Client: The target's only phenylalanine sits on a strand in the binding site. The target is the thiamine biosynthesis protein ThiS from Nocardiopsis: MRVTVHLPGLLRADAGGAAHIPVEVSDGTGLGGVLDELTTRHPGLDRRIRDEQGRLRRYVNVFVNGDECRAIGGLAATVPEGADVRLLPSVAGG

The starting design is an 80-residue minibinder: MVIIVAKSAAEFLRKLREYARKNPDAREALRALGMDMSEKELKKRLSKPQAFEANGVEVVFARQIDAKGNEVYVAFIEPA

Folding the sequences together gives this model.
Amino acid sequence: MRVTVHLPGLLRADAGGAAHIPVEVSDGTGLGGVLDELTTRHPGLDRRIRDEQGRLRRYVNVFVNGDECRAIGGLAATVPEGADVRLLPSVAGG
Amino acid sequence: MVIIVAKSAAEFLRKLREYARKNPDAREALRALGMDMSEKELKKRLSKPQAFEANGVEVVFARQIDAKGNEVYVAFIEPA
């Protein structure tokens, strides 16, 4: 299963400058697993996105095909084949 | 990155028009949302984030909740 991760400019330096990152994961992989693969490829992103307990930082919003992940299960959210996973800053956290 | 935030559609669209006036390179991406619409129309358009890219500029429009619990309109503007 292939998904595309869209990074805001604030995170691109930690991903070699990439704005869009294709991520390959097993079918049925949730959002947490997509982020695990993303941060395996780009280790500098991990602590920018998640804390030491692996929880999404409150100043980061993640959208799966436009749905904010906290409304659809957080890191357990279902990620369909070909999904767009978009990271944006949260105005509440920052 | 430039972040534009407003609590009302009128204020948000006014800020977008002002930014587009001062920043020609962002104008096309900002216009893709629409620069003149009602609150009802804007809320419908932003039921999910909308991303537009033109002239080396990316704009992402979204609705978020601020630190005080208010729903706000947000535009994130940056080099593509």

How do they meet?

Consultant: All structures and binding outcomes here are predictions from modeled complexes, not measurements. That phenylalanine, target Phe63, lies against binder Pro49. The binder's strands cover target Leu88, Pro89 and Val91, and its glutamates pair with target Arg12 and Arg86.

Client: Should K40E+P49A be considered a downgrade from the starting design?

Consultant: No, a predicted upgrade. Binder position 40, on a helix, stays off the target. Loop residue Ala49 keeps proline's packing on target Phe63 and Gly66 and adds a backbone hydrogen bond with Gly66, plausibly because alanine has the amide hydrogen that proline lacks. Binder Ile3, Val5 and Ala62 gain packing, while Lys48 loses a hydrogen bond and Glu58 its salt bridge to target Arg12. Neither replacement is tested alone, and both enter the incumbent, our best design so far.

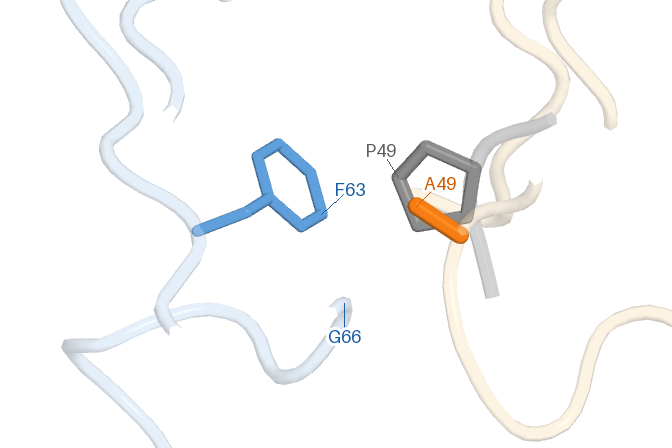
P49A beside target Phe63 and Gly66, with the old side chain gray, the new one orange and target residues blue. Dashes in these pictures mark polar contacts in a single prediction; the text counts only contacts that most of the models share.

Client: How should L33G+I65R rank against the incumbent?

Consultant: Below it, by prediction. Binder position 33 has no steady target contact before or after, and position 65, on the third strand, only grazes target Ala92 either way. Binder Val5 loses its packing on target Val91. Glycine may destabilize the helix at 33, but that is an inference.

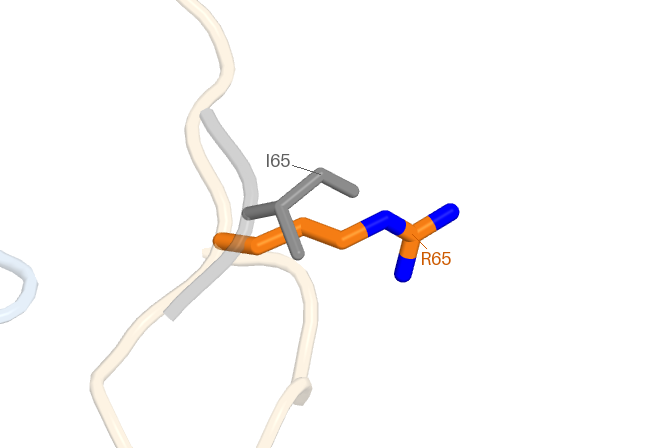
I65R, with no target residue near enough to draw.

Client: Is binding worse or better with R27A+V60T?

Consultant: Worse, in the model. Binder position 27 is on a helix and makes no lasting contact. Val60, on the third strand, packs against target Arg86 and Leu88, whereas threonine keeps only Leu88, and binder Val5 again leaves target Val91. Trading a methyl for a hydroxyl probably suits this patch of hydrocarbon poorly.

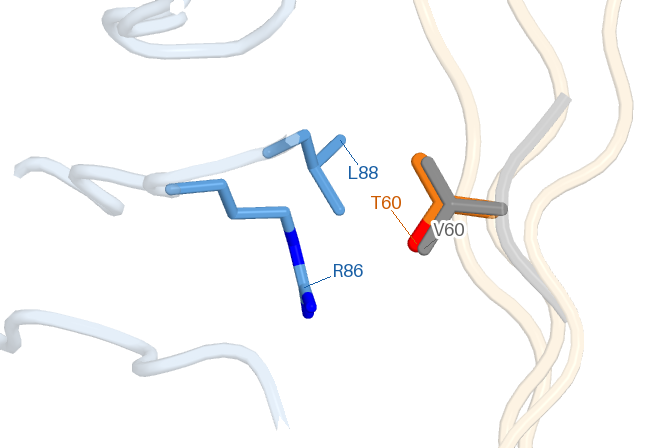
V60T beside target Arg86 and Leu88.

Client: Would A9V+I65R be a downgrade?

Consultant: No, it is a computed upgrade and becomes the incumbent. Binder position 9, in the first helix, stays clear of the target, and Arg65 just brushes target Ala92. Binder Glu58 regains its salt bridge with target Arg12, but the replaced residues' own contacts don't explain the gain. Since I65R also appears in a losing candidate, its companion replacement seems to matter.

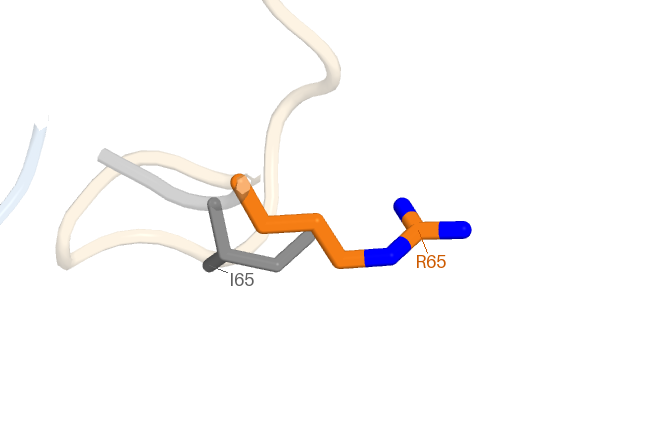
I65R, shown without target residues because none is close enough.

Client: Where does A49M+R65V rank?

Consultant: It is predicted to fall below the incumbent. Binder Met49 keeps alanine's contacts and reaches target Arg86 and Leu88 too, while position 65 still only skims target Ala92. Binder Lys48 and Glu58 even gain hydrogen bonds. The contacts don't account for the decline, and a larger interface need not rank higher.

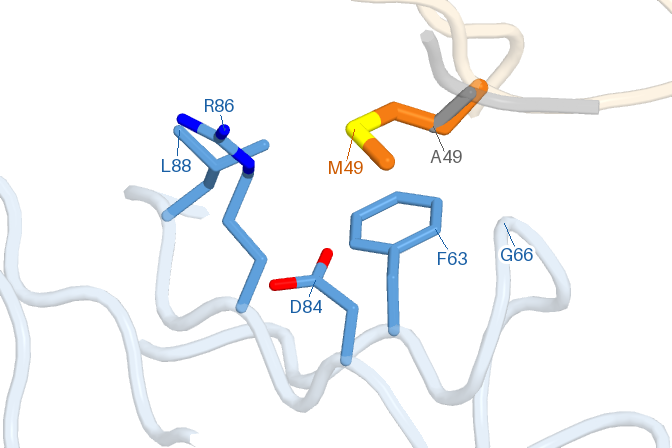
A49M among target Phe63, Gly66, Asp84, Arg86 and Leu88.

Client: Does A49R+F76L make binding worse or better?

Consultant: Far worse, as modeled, and the binder shifts position. Its Arg49 loses all of alanine's contacts, and neighboring Lys48 leaves target Gly66 and Asp67. On the fourth strand, Phe76 covers target Leu88 and Pro89; leucine keeps Leu88 but exchanges Pro89 for Pro8 and Leu10. A long, charged side chain may fit badly against target Phe63, though either replacement could drive the shift.

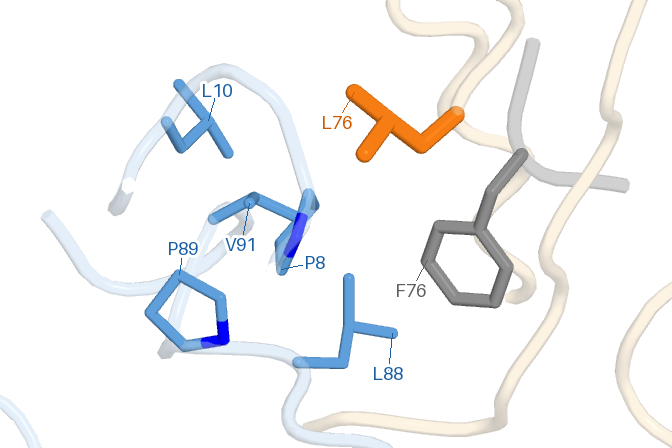
F76L with target Pro8, Leu10, Leu88, Pro89 and Val91.

Client: Is E53T+Q64W+E78P a step down?

Consultant: Yes, a large predicted one, with no reliable docking arrangement. In the incumbent, binder Glu53 hydrogen-bonds to target His20, and Gln64 to target Asn61 and the backbone of Pro89 and Val91. Binder Glu78 packs on target Pro8, bonds to the Gly9 backbone and pairs with Arg12. All three polar groups change at once, and proline can disrupt a strand, so the blame cannot be divided.

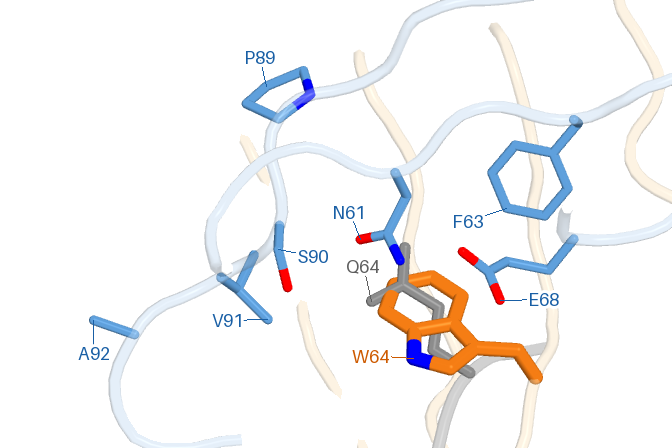
Q64W with target Asn61, Phe63, Glu68 and Pro89 through Ala92.

Client: How does K48E+E53A compare with the incumbent?

Consultant: The prediction puts it far below. Binder Lys48 packs on target Gly66 and forms a salt bridge with Asp67; glutamate does neither, and presumably is repelled by that aspartate. Ala53, on the binder's second strand, cannot hydrogen-bond to target His20. Binder Val60 also slips off target Arg86.

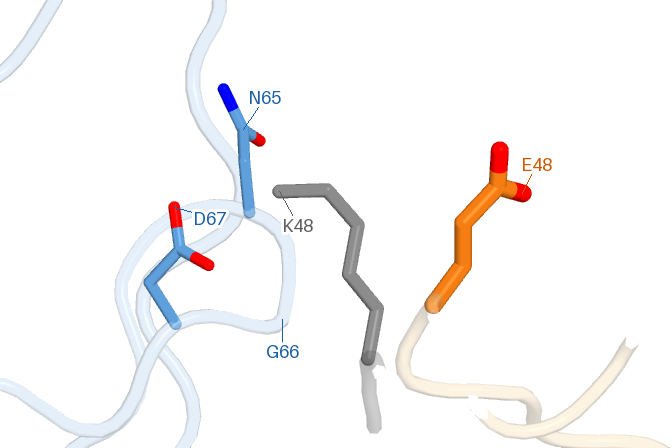
K48E beside target Asn65, Gly66 and Asp67.

Client: Worse or better with E58S+R65K+A67M?

Consultant: Predicted binding is better, and all three carry forward. Binder Ala67 hardly reaches target Ala92, but methionine packs on Tyr59, Ser90, Val91 and Ala92, while its backbone bonds to target Arg58 and Val91. Neighboring binder Asp66 and Lys68 settle against the target's tail, and Lys65 grazes target Glu68. Binder Ser58 gives up the salt bridges to target Arg12 and Arg86, and Gln64 its bond to Pro89. Methionine's flexible, nonpolar reach is the likeliest benefit, though it is not isolated.

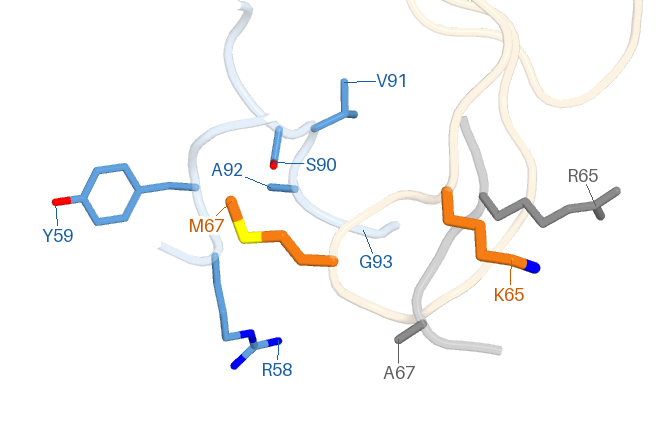
A67M and R65K with target Arg58, Tyr59 and Ser90 through Gly93, the old binder laid onto the new pose.

Client: Should K65L+K68D+V74I count as a downgrade?

Consultant: Yes, in the model. Binder Lys68 packs on target Gly93 and hydrogen-bonds to the backbone of Gly94; aspartate keeps neither contact. A short acid may be unwelcome near the target's negatively charged chain end. Binder Asp66 and Gln64 also lose their hold on the tail. Binder Leu65 remains peripheral, and Ile74 packs on target Val91 as valine does.

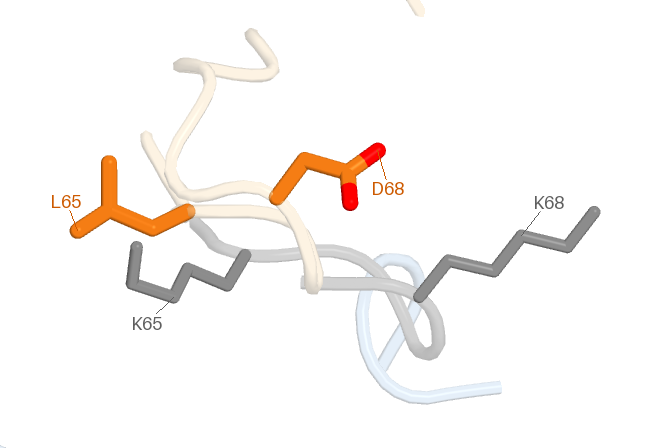
K68D and K65L, the old binder laid onto the new pose, with no target residue close enough to draw.

Client: Where would you place Q64R+E78Y?

Consultant: Far below the incumbent, as computed, and without a trustworthy pose. The candidate replaces binder Gln64, which bonds to the target Val91 backbone, and Glu78, which holds target Pro8, Gly9 and Arg12. Tyrosine cannot form that salt bridge, and arginine may be too long for glutamine's place. Either could be responsible.

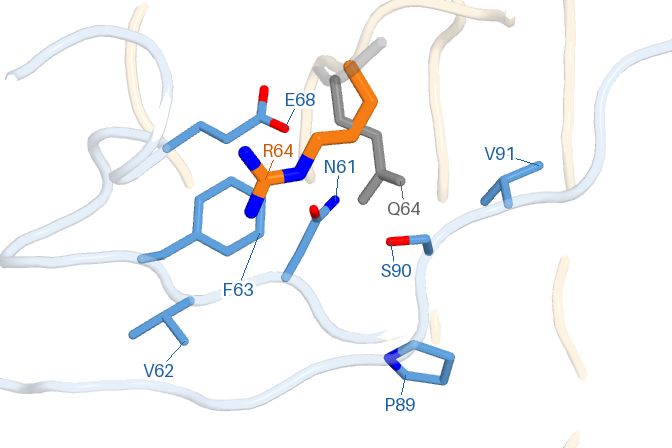
Q64R with target Asn61 through Phe63, Glu68 and Pro89 through Val91, the variant laid onto the earlier design's pose.

Client: Does A51R+K68H weaken or strengthen binding?

Consultant: It is expected to weaken it greatly. Binder Ala51, on the second strand, scarcely meets target Arg86; arginine packs against it, bringing two positive charges together, which is probably unfavorable. Binder His68 loses lysine's contacts with target Gly93 and Gly94. Binder Asp66 also leaves the tail and Met67 leaves target Tyr59, although Gln64 gains contacts.

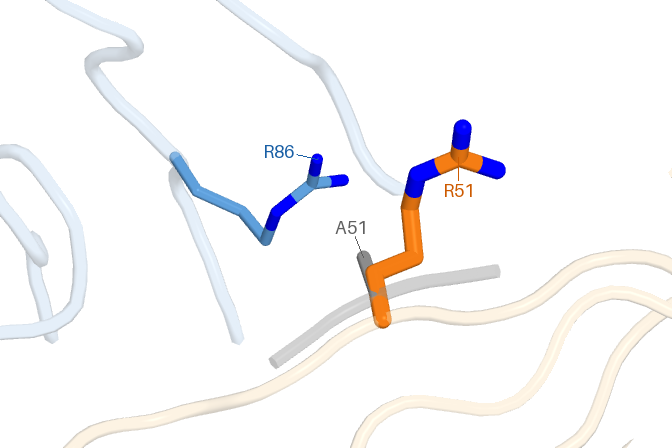
A51R beside target Arg86.

Client: Is A49Y+E53H a downgrade?

Consultant: Yes, a large one by prediction. Binder Tyr49 still touches target Gly66 and gains packing and a hydrogen bond with Arg86, but loses Phe63 and the backbone bond to Gly66. The ring may be too bulky to sit as alanine does. Binder His53 loses the bond to target His20, and Met67 loses target Tyr59 and Ser90.

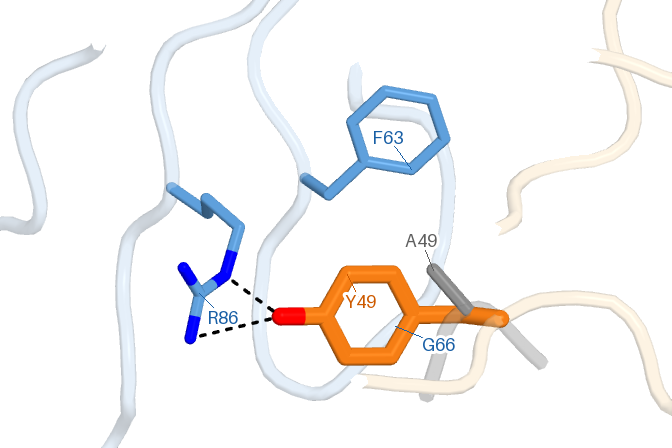
A49Y with target Phe63, Gly66 and Arg86.

Client: How does A49F+M67L+E78A rank?

Consultant: Far below the incumbent in the prediction, which finds no dependable pose. Three binder contact points change together: Ala49 against target Phe63, Met67 against Tyr59 and the tail, and Glu78 against Arg12. Added bulk, a branched chain and a lost charge are all plausible causes. Every candidate so far that replaces Glu78 lacks a reliable pose, though each has other replacements.

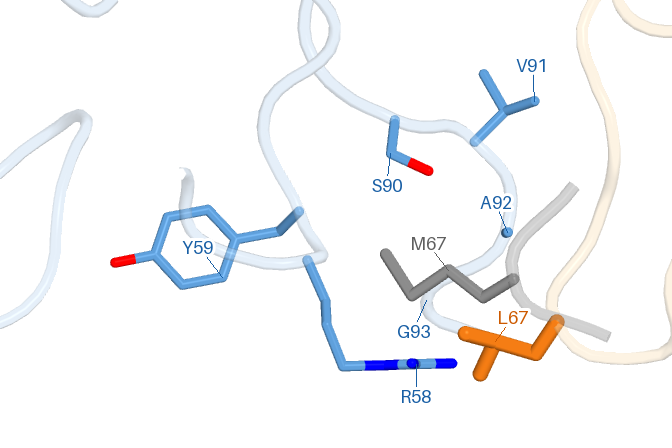
M67L with target Arg58, Tyr59 and Ser90 through Gly93.

Client: Is binding worse or better with Q64W+M67W?

Consultant: Modeled binding is far worse. Binder Trp64 packs on target Phe63 and Val91 but lacks glutamine's bond to the Val91 backbone. Binder Trp67 retains none of methionine's contacts, and Asp66 and Lys68 lose their packing on the tail. These rigid rings probably cannot fit where the slimmer chains do.

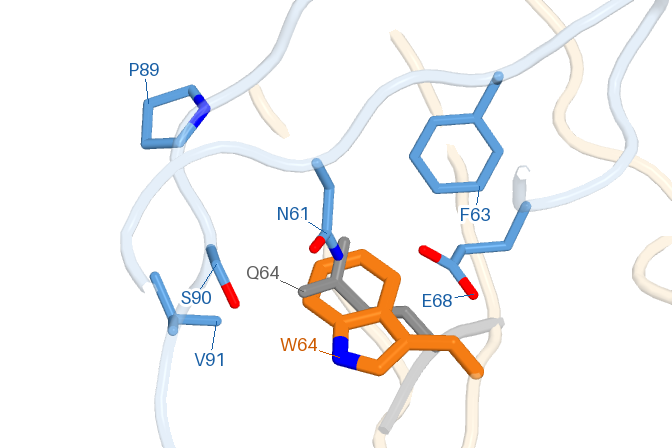
Q64W with target Asn61, Phe63, Glu68 and Pro89 through Val91.

Client: Would E53R+F76M be a step down?

Consultant: Yes, a predicted downgrade. Binder Arg53 only brushes target His20, where glutamate makes a hydrogen bond. Binder Met76 preserves the packing on target Leu88 and Pro89, so the lost bond is the more visible explanation, although methionine may also fit less snugly than a flat ring.

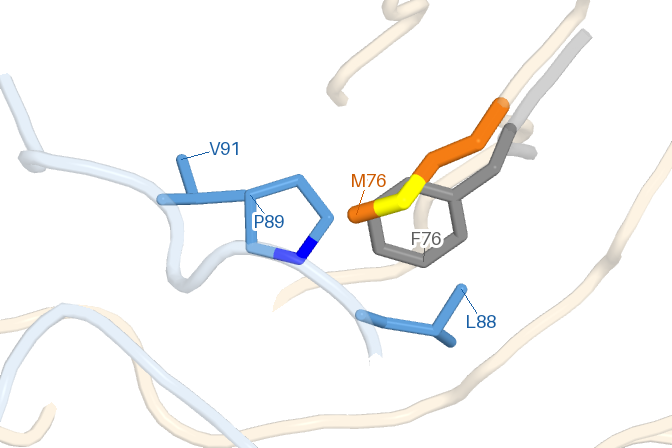
F76M beside target Leu88, Pro89 and Val91.

Client: Which design comes out best overall?

Consultant: The one carrying A9V+K40E+P49A+E58S+I65K+A67M, predicted to bind far better than the start, with a confidently modeled interface: MVIIVAKSVAEFLRKLREYARKNPDAREALRALGMDMSEEELKKRLSKAQAFEANGVSVVFARQKDMKGNEVYVAFIEPA

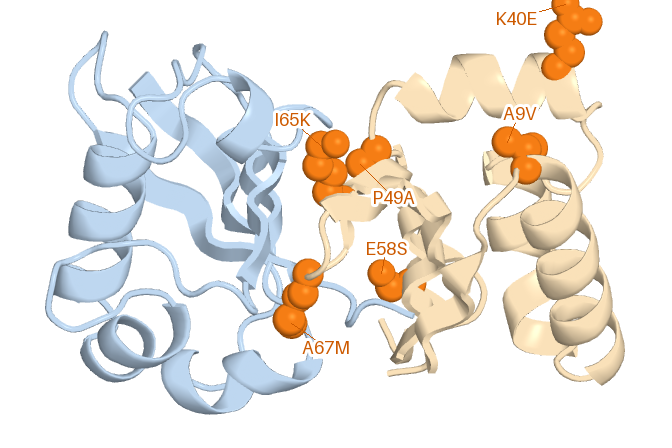
The whole final complex, target pale blue and binder pale orange, with side chains that differ from the start as orange spheres.

Client: What does this target want from a binder?

Consultant: The predictions favor a small residue with a free backbone amide at binder position 49, against target Phe63 and Gly66, and a flexible, nonpolar methionine at 67, against Tyr59 and the tail. Nonpolar binder Ile3, Val5, Val60, Val74 and Phe76 cover target Leu88, Pro89 and Val91.

Around these, the favored polar pairings are binder Lys48 with target Asp67, Glu53 with His20, Gln64 with the Val91 backbone, Lys68 with the terminal glycines, and Glu78 with Arg12. The salt bridges from binder position 58 appear dispensable.

The predictions argue against bulk at binder position 49, tryptophan at 64 and 67, acids at 48 and 68, and a positive charge at 51 facing target Arg86. Because every candidate combines replacements, each of these preferences remains an inference.